Q: The target is a GNAT-family acetyltransferase from Clostridium, possibly just one domain of it, and the binder is a 65-residue minibinder.

Target sequence: MGKIKQAKYNINGKTIIIRHAEVQDAEQLINVTKKVNQETDFLLKDLGEVCLTIKEEKEFIQSQIDSQVDLLIVPEVDGRIVGVCSLNGNTNKRIRHSAQFGLAVEKEYCGMGIGKNLMKSGIQWAKENGIFRITLEVDINNYRAISLYLKLGFEIEGTLRNDKMLSDGSYTSGYAMALLL

Starting binder: DWQVVMRLLFLFRLDARERGVDPRDRRAVRRALDGWKPRRAARVGLPGSPSLEYVLRKVEALVFQ

Here is the predicted structure of the unmutated complex.
């Protein structure tokens, strides 16, 4: 079947729904991506307009819905999408068991358990879909995310030294982390 | 950001398909990707942008893994 069960939580008087992205989410997902990029000190915010058109984003979302190796889920807070979570695998049989995780939540909504619940849904989907290795990359200064990943059982496999340039021209490093299921 | 990487990968594959590139022909895919940039990169005015180069290296790794 390859689909998550929709999850619903109440936090601080707000209703949070975790569900598959739908093609009608395209405009909100473009906007979330732009906002999260603007909230980081990483040169990727220059790429905020280097994104898919709404039509292209709908096609991208459809491709993720149709995929046997990809997951695209969103957190909805009182009807508004405030983040995105991806798990992207590979059809090559030798690496079919492995997928890479991507998580983004708008800064205002951090600290509300949204990232944790997105990841729990992604991990469960991975188990049900033949994925036994989940990888991610995280900035070494992102203490909140690293703490979450460690608590979920991820381990650091390496340091990606100076892999990103900051806006002031200096470099930052990341961790490569993995969870074995 | 992984979200940007996945969307640029999708855009590359879409552009390559429109140009008739056979995705199973590794040399043709390599030629199509070499120097490829999203059509709207010029709108941001940053040819050779370090952010774009970082993301495109990730896209390349995914195309050939």
């Amino acid at each position: 079947m390859g689909k998550i069960k929709q999850a619903k939580y109440n936090i601080n008087g707000k209703t949070i729904i975790i569900r598959h992205a739908e093609v009608q989410d395209a405009e909100q997902l473009i906007n979330v991506t732009k906002k999260v990029n603007q909230e980081t000190d990483f040169l990727l915010k220059d790429l905020g307009e280097v994104c898919l058109t709404i039509k292209e984003e709908k096609e991208f979302i459809q491709s993720q819905i149709d995929s046997q190796v990809d997951l695209l889920i969103v957190p909805e807070v009182d009807g508004r999408i405030v983040g995105v979570c991806s798990l992207n695998g590979n059809t090559n049989k030798r690496i079919r068991h492995s997928a890479q995780f991507g998580l983004a939540v708008e800064k205002e909504y951090c600290g509300m358990g949204i990232g944790k619940n997105l990841m729990k849904s992604g991990i469960q989907w991975a188990k049900e879909n033949g994925i036994f290795r989940i990888t991610l990359e995280v900035d070494i200064n992102n203490y909140r995310a690293i703490s979450l990943y460690l608590k979920l059982g991820f381990e650091i496999e390496g340091t990606l030294r100076n892999d990103k340039m900051l806006s002031d021209g200096s470099y930052t490093s990341g961790y490569a982390m993995a969870l074995l299921l | 950001d992984w979200q940007v990487v996945m969307r640029l990968l999708f855009l590359f594959r879409l552009d390559a398909r429109e140009r008739g590139v056979d995705p199973r022909d590794r040399r043709a895919v390599r030629r199509a990707l070499d120097g490829w940039k999203p059509r709207r990169a010029a709108r941001v005015g940053l040819p050779g942008s370090p952010s774009l180069e970082y993301v495109l290296r990730k896209v390349e790794a995914l195309v050939f893994q």

How does this design sit on the target?

A: Every structure and outcome here is a computational prediction, with no assay behind it. The binder's first helix lays Trp2, Gln3, Met6, Arg7, Phe10 and Leu11 across target strand residues such as Ser86 and Asn88 and a helix bearing Glu57 and Phe60. Its second helix meets the target around Val50 and Cys51. Its third rests against the target's Leu44, Leu47 and Asp163 to Met165.

Q: The binder's Gln3 touches target Val84 and hydrogen-bonds to Ser86. Could Gln3→Leu give a tighter hold?

A: No, the predicted hold is looser. Leucine lies against target Val84 and Gly102 but cannot bond to Ser86. That loss probably contributes, though some contacts elsewhere also disappear.

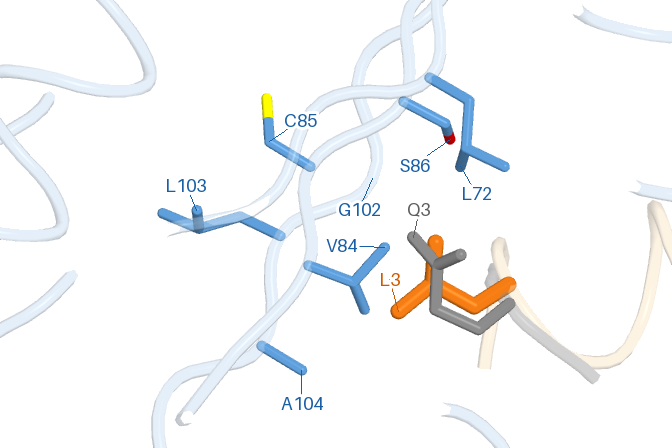
Gln3→Leu near target Val84, Ser86 and Gly102, with the old side chain gray, the new one orange and target residues blue. Only one of the repeated predictions is pictured each time, with dashes for its possible hydrogen bonds; the description keeps to bonds found in a majority of the models.

Q: The binder's Leu8, in the first helix, only grazes target Val50. Would Leu8→Asp count as affinity maturation?

A: No, predicted affinity erodes sharply, and no reliable binding arrangement emerges. So slight a contact hardly explains this. A charge may be costly beside hydrophobic Val50, or aspartate may destabilize the binder's helix.

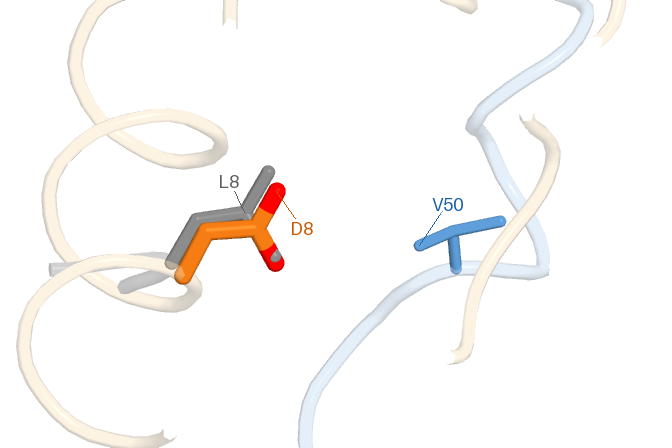
Leu8→Asp, overlaid on the earlier design's pose, beside target Val50.

Q: The binder's Arg7 lies against target Leu52 and Phe60 and forms a salt bridge with Glu57. Should Arg7→Tyr be avoided?

A: Yes, predicted binding drops. Tyrosine keeps those neighbors and hydrogen-bonds to target Thr33 and Glu57, but the binder's Gln3 loses its contacts. Neutral hydrogen bonds seem a poor substitute for the charge pair.

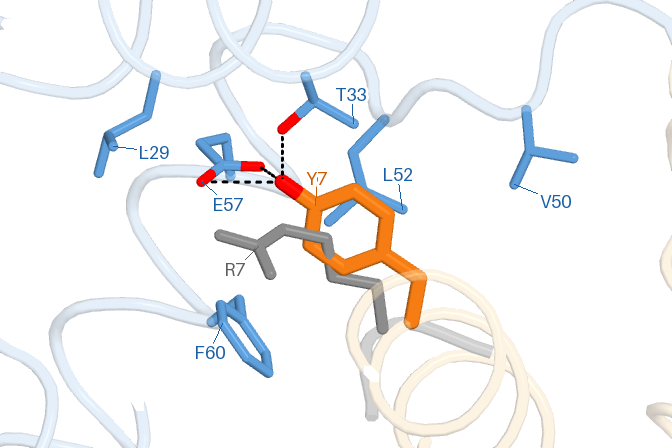
Arg7→Tyr among target Thr33, Leu52, Glu57 and Phe60.

Q: Does Arg7→Met, replacing that same salt-bridging residue, weaken the hold?

A: Yes, the modelled hold is reduced. Methionine still touches target Leu52 and Phe60 but not Glu57. It apparently mimics arginine's greasy stem while missing the benefit of its charged tip.

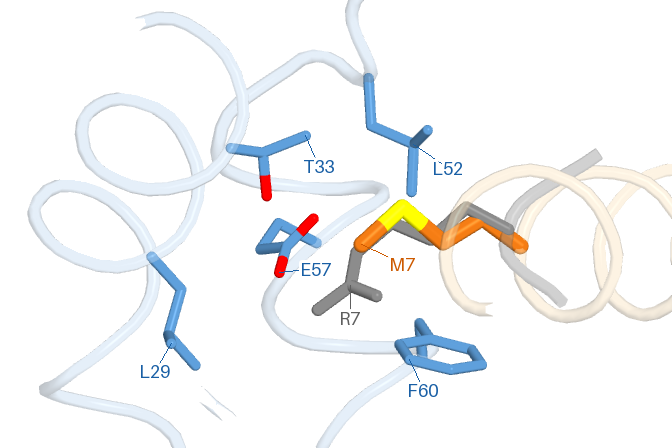
Arg7→Met with target Leu52, Glu57 and Phe60.

Q: Could Arg7→Glu, reversing the charge next to target Glu57, tighten the hold?

A: No, the hold is predicted to be far looser, and the binder cannot be placed with confidence. Repulsion from Glu57 is the likely cause.

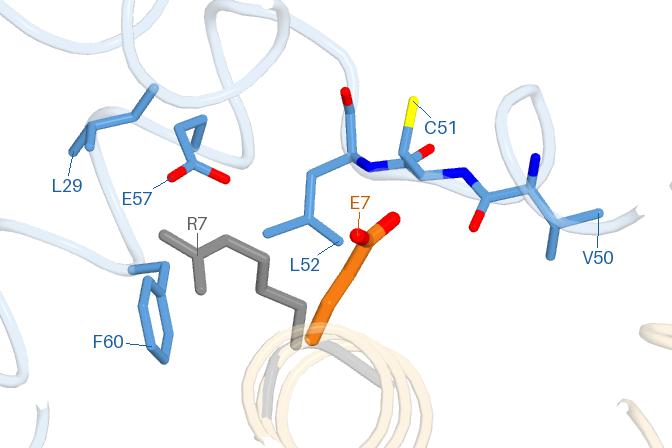
Arg7→Glu, overlaid on the earlier design's pose, near target Leu52, Glu57 and Phe60.

Q: The binder's Val44, in the second helix, touches target Glu49. Would Val44→Ser mature affinity?

A: No, computed affinity stays about flat. Serine makes no lasting target contact, which suggests that valine's contributes little.

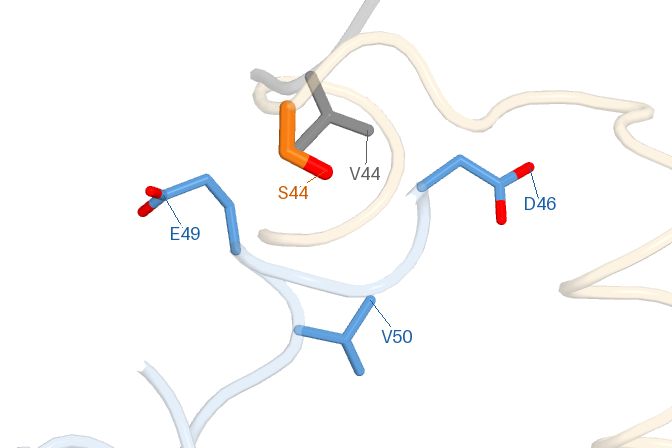
Val44→Ser near target Asp46, Glu49 and Val50.

Q: The binder's Arg57, in the third helix, just brushes target Asp163. Should Arg57→Lys be avoided?

A: Not necessarily; it is predicted to be neutral. Lysine has no persistent partner on the target, but it preserves the charge, and there was little contact to lose.

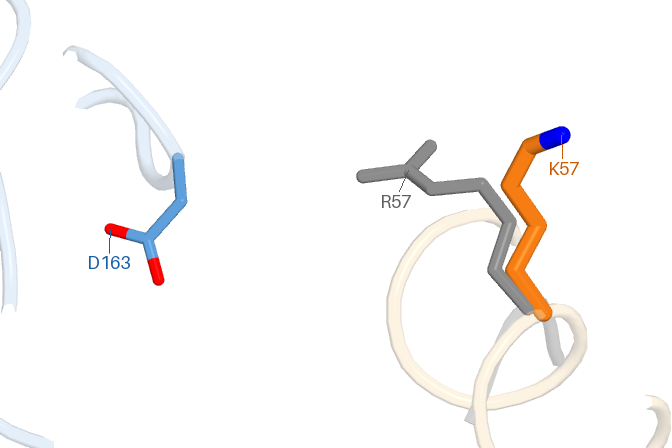
Arg57→Lys near target Asp163.

Q: The binder's Phe10 rests on target Glu59 and Phe60. Does Phe10→Pro reduce the hold?

A: Yes, the predicted hold is greatly reduced. Proline scarcely reaches Phe60. It removes a broad aromatic surface and, lacking a backbone NH, probably disrupts the first helix; the two effects cannot be separated here.

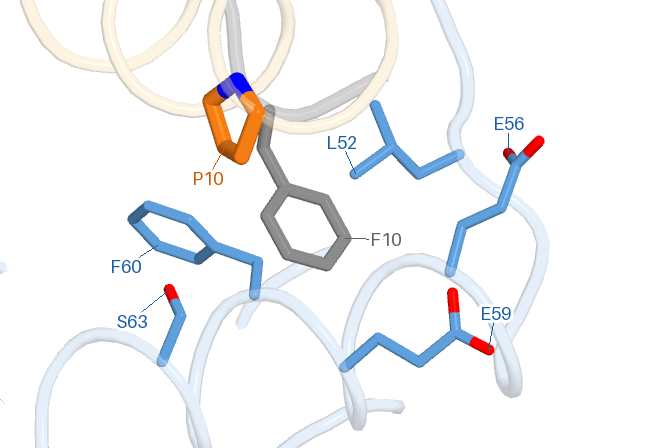
Phe10→Pro opposite target Glu59 and Phe60.

Q: The binder's Val55, in the third helix, contacts target Leu47. Could Val55→Phe make the hold tighter?

A: No, the modelled hold stays similar. The ring meets target Phe42 and Leu44 instead, seemingly an even trade of hydrophobic contacts. The binder's Arg40 also loses its salt bridge to target Glu56.

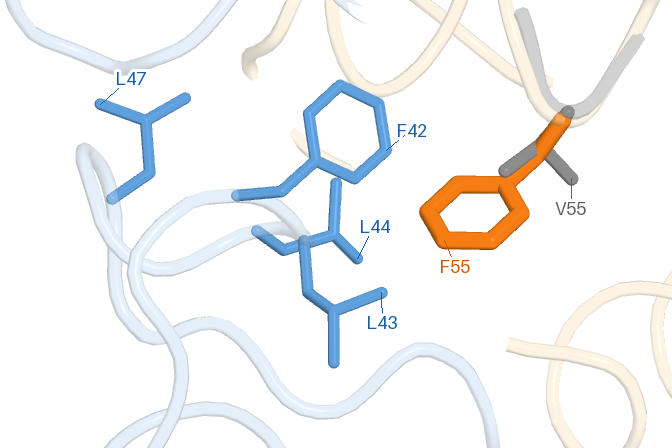
Val55→Phe among target Phe42, Leu44 and Leu47.

Q: The binder's Tyr54 lies along target Asp163 and Lys164. Would Tyr54→Asp be an affinity-maturing mutation?

A: No, predicted affinity hardly moves. Aspartate only skims those residues and Met165, so the aromatic ring appears dispensable.

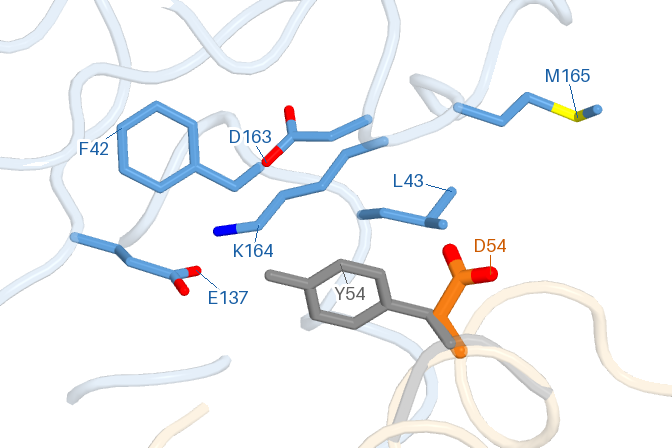
Tyr54→Asp beside target Asp163, Lys164 and Met165.

Q: Should Tyr54→His, at that same contact with target Asp163 and Lys164, be avoided?

A: Not necessarily; the prediction is neutral. Histidine keeps both contacts and adds a hydrogen bond to the Asp163 backbone. Together with the aspartate candidate, this suggests a tolerant position where an extra bond buys little.

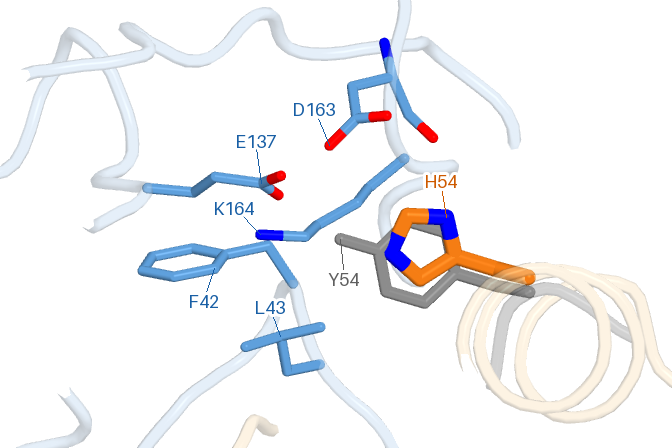
Tyr54→His beside target Asp163 and Lys164.

Q: The binder's Asp1, at its N-terminus, touches target Leu44. Does Asp1→Tyr loosen the hold?

A: No, the computed hold is essentially unaffected. Tyrosine meets target Leu43 and hydrogen-bonds to Glu137, while the binder's Arg40 loses its bonds to target Cys51 and Glu56. These changes may cancel, or may simply matter little.

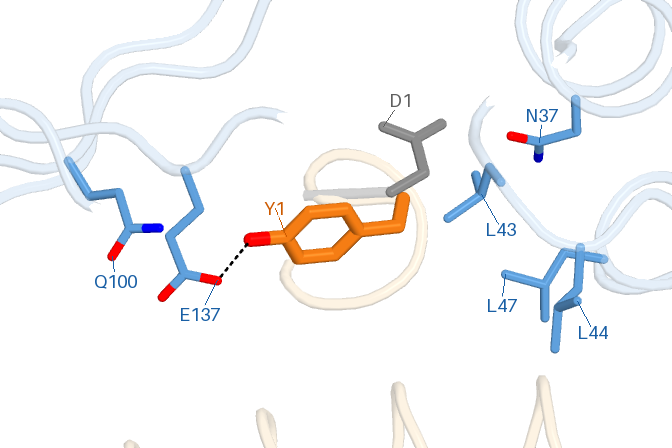
Asp1→Tyr near target Leu43, Leu44 and Glu137.

Q: Could Arg7→Phe, at the residue that touches target Leu52 and Phe60 and pairs with Glu57, give a firmer hold?

A: No, the expected hold is looser. The ring touches all three but forms no salt bridge. Tyrosine, methionine, glutamate and phenylalanine all lack a positive charge and all fare worse, so that charge probably matters. The starting design remains the incumbent.

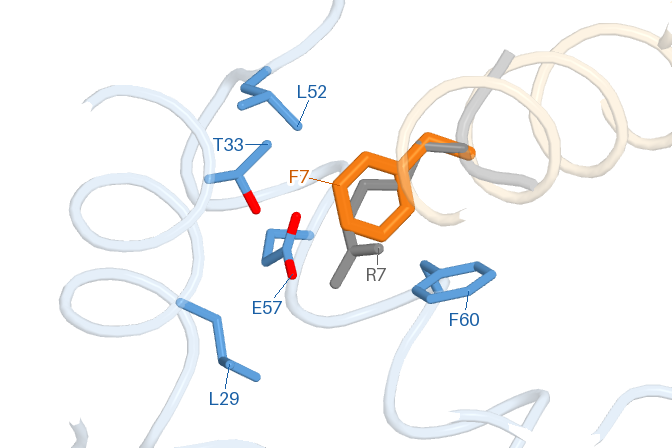
Arg7→Phe with target Leu52, Glu57 and Phe60.

Q: The binder's Leu14, in the first helix, lightly brushes target Glu59. Would Leu14→Lys mature affinity?

A: Yes, predicted affinity improves, and this candidate becomes the incumbent. Lysine forms a salt bridge with Glu59, plausibly a better match for this acidic helix than a hydrocarbon side chain. The binder's Phe10 and Leu11 also gain contacts, but so they do in several neutral candidates.

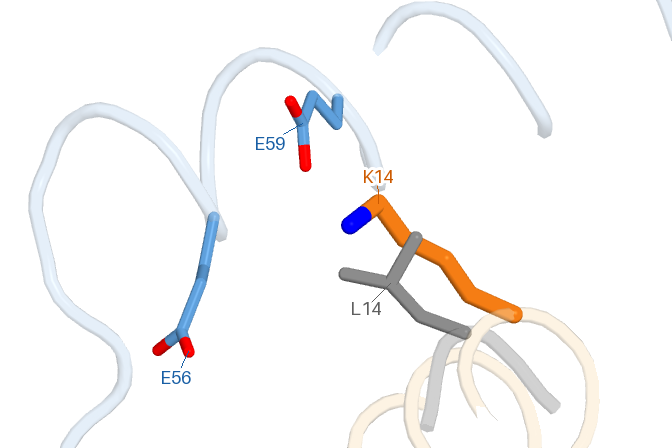
Leu14→Lys near target Glu56 and Glu59.

Q: In the incumbent, the binder's Arg40, in the second helix, only grazes target Cys51. Should adding Arg40→Val be avoided?

A: No, it boosts predicted binding and is carried forward with Lys14. Valine has no stable target contact, but the binder's Arg43 now hydrogen-bonds to the Cys51 backbone. Removing one arginine may let its neighbor settle there, though the contacts alone do not establish the cause.

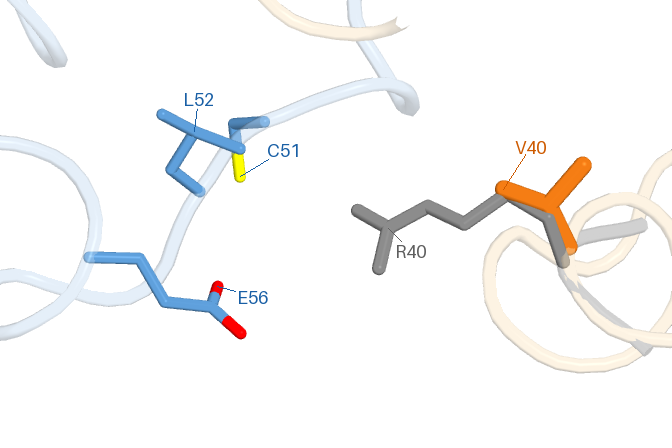
Arg40→Val near target Cys51, Leu52 and Glu56.

Q: Which design is best overall?

A: The one carrying Leu14→Lys/Arg40→Val, which is predicted to bind far better than the start, with a confidently modelled interface. Its Lys14 pairs with target Glu59, and its Arg43 engages target Cys51 and Glu56.

Final binder: DWQVVMRLLFLFRKDARERGVDPRDRRAVRRALDGWKPRVAARVGLPGSPSLEYVLRKVEALVFQ

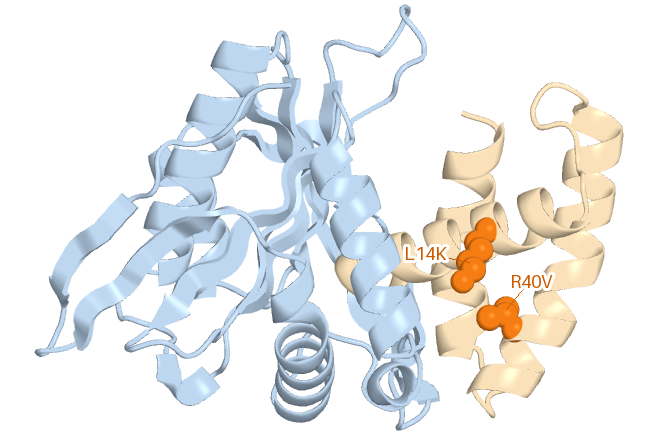
The whole final complex, with the target pale blue, the binder pale orange and the side chains changed by Leu14→Lys/Arg40→Val as orange spheres.

Q: What does this target want from a binder?

A: The predictions favor an intact first helix that combines hydrophobic packing with positive charges facing the target's acidic helix. On the binder, that means Arg7 for target Glu57, Lys14 for Glu59, a hydrogen-bonding Gln3 for Ser86, Phe10 against Phe60 and Leu8 beside Val50. The binder's Trp2 and Met6 also sit in this interface, though no mutation tests them.

In the second helix, the predictions prefer valine to arginine at binder position 40, with Arg43 reaching target Cys51 and Glu56. Binder positions 1, 44, 54, 55 and 57 tolerate the substitutions tried without a clear gain. The predictions disfavor leucine at binder position 3 and uncharged replacements for Arg7, and most strongly an acidic residue at 7 or 8 or proline at 10.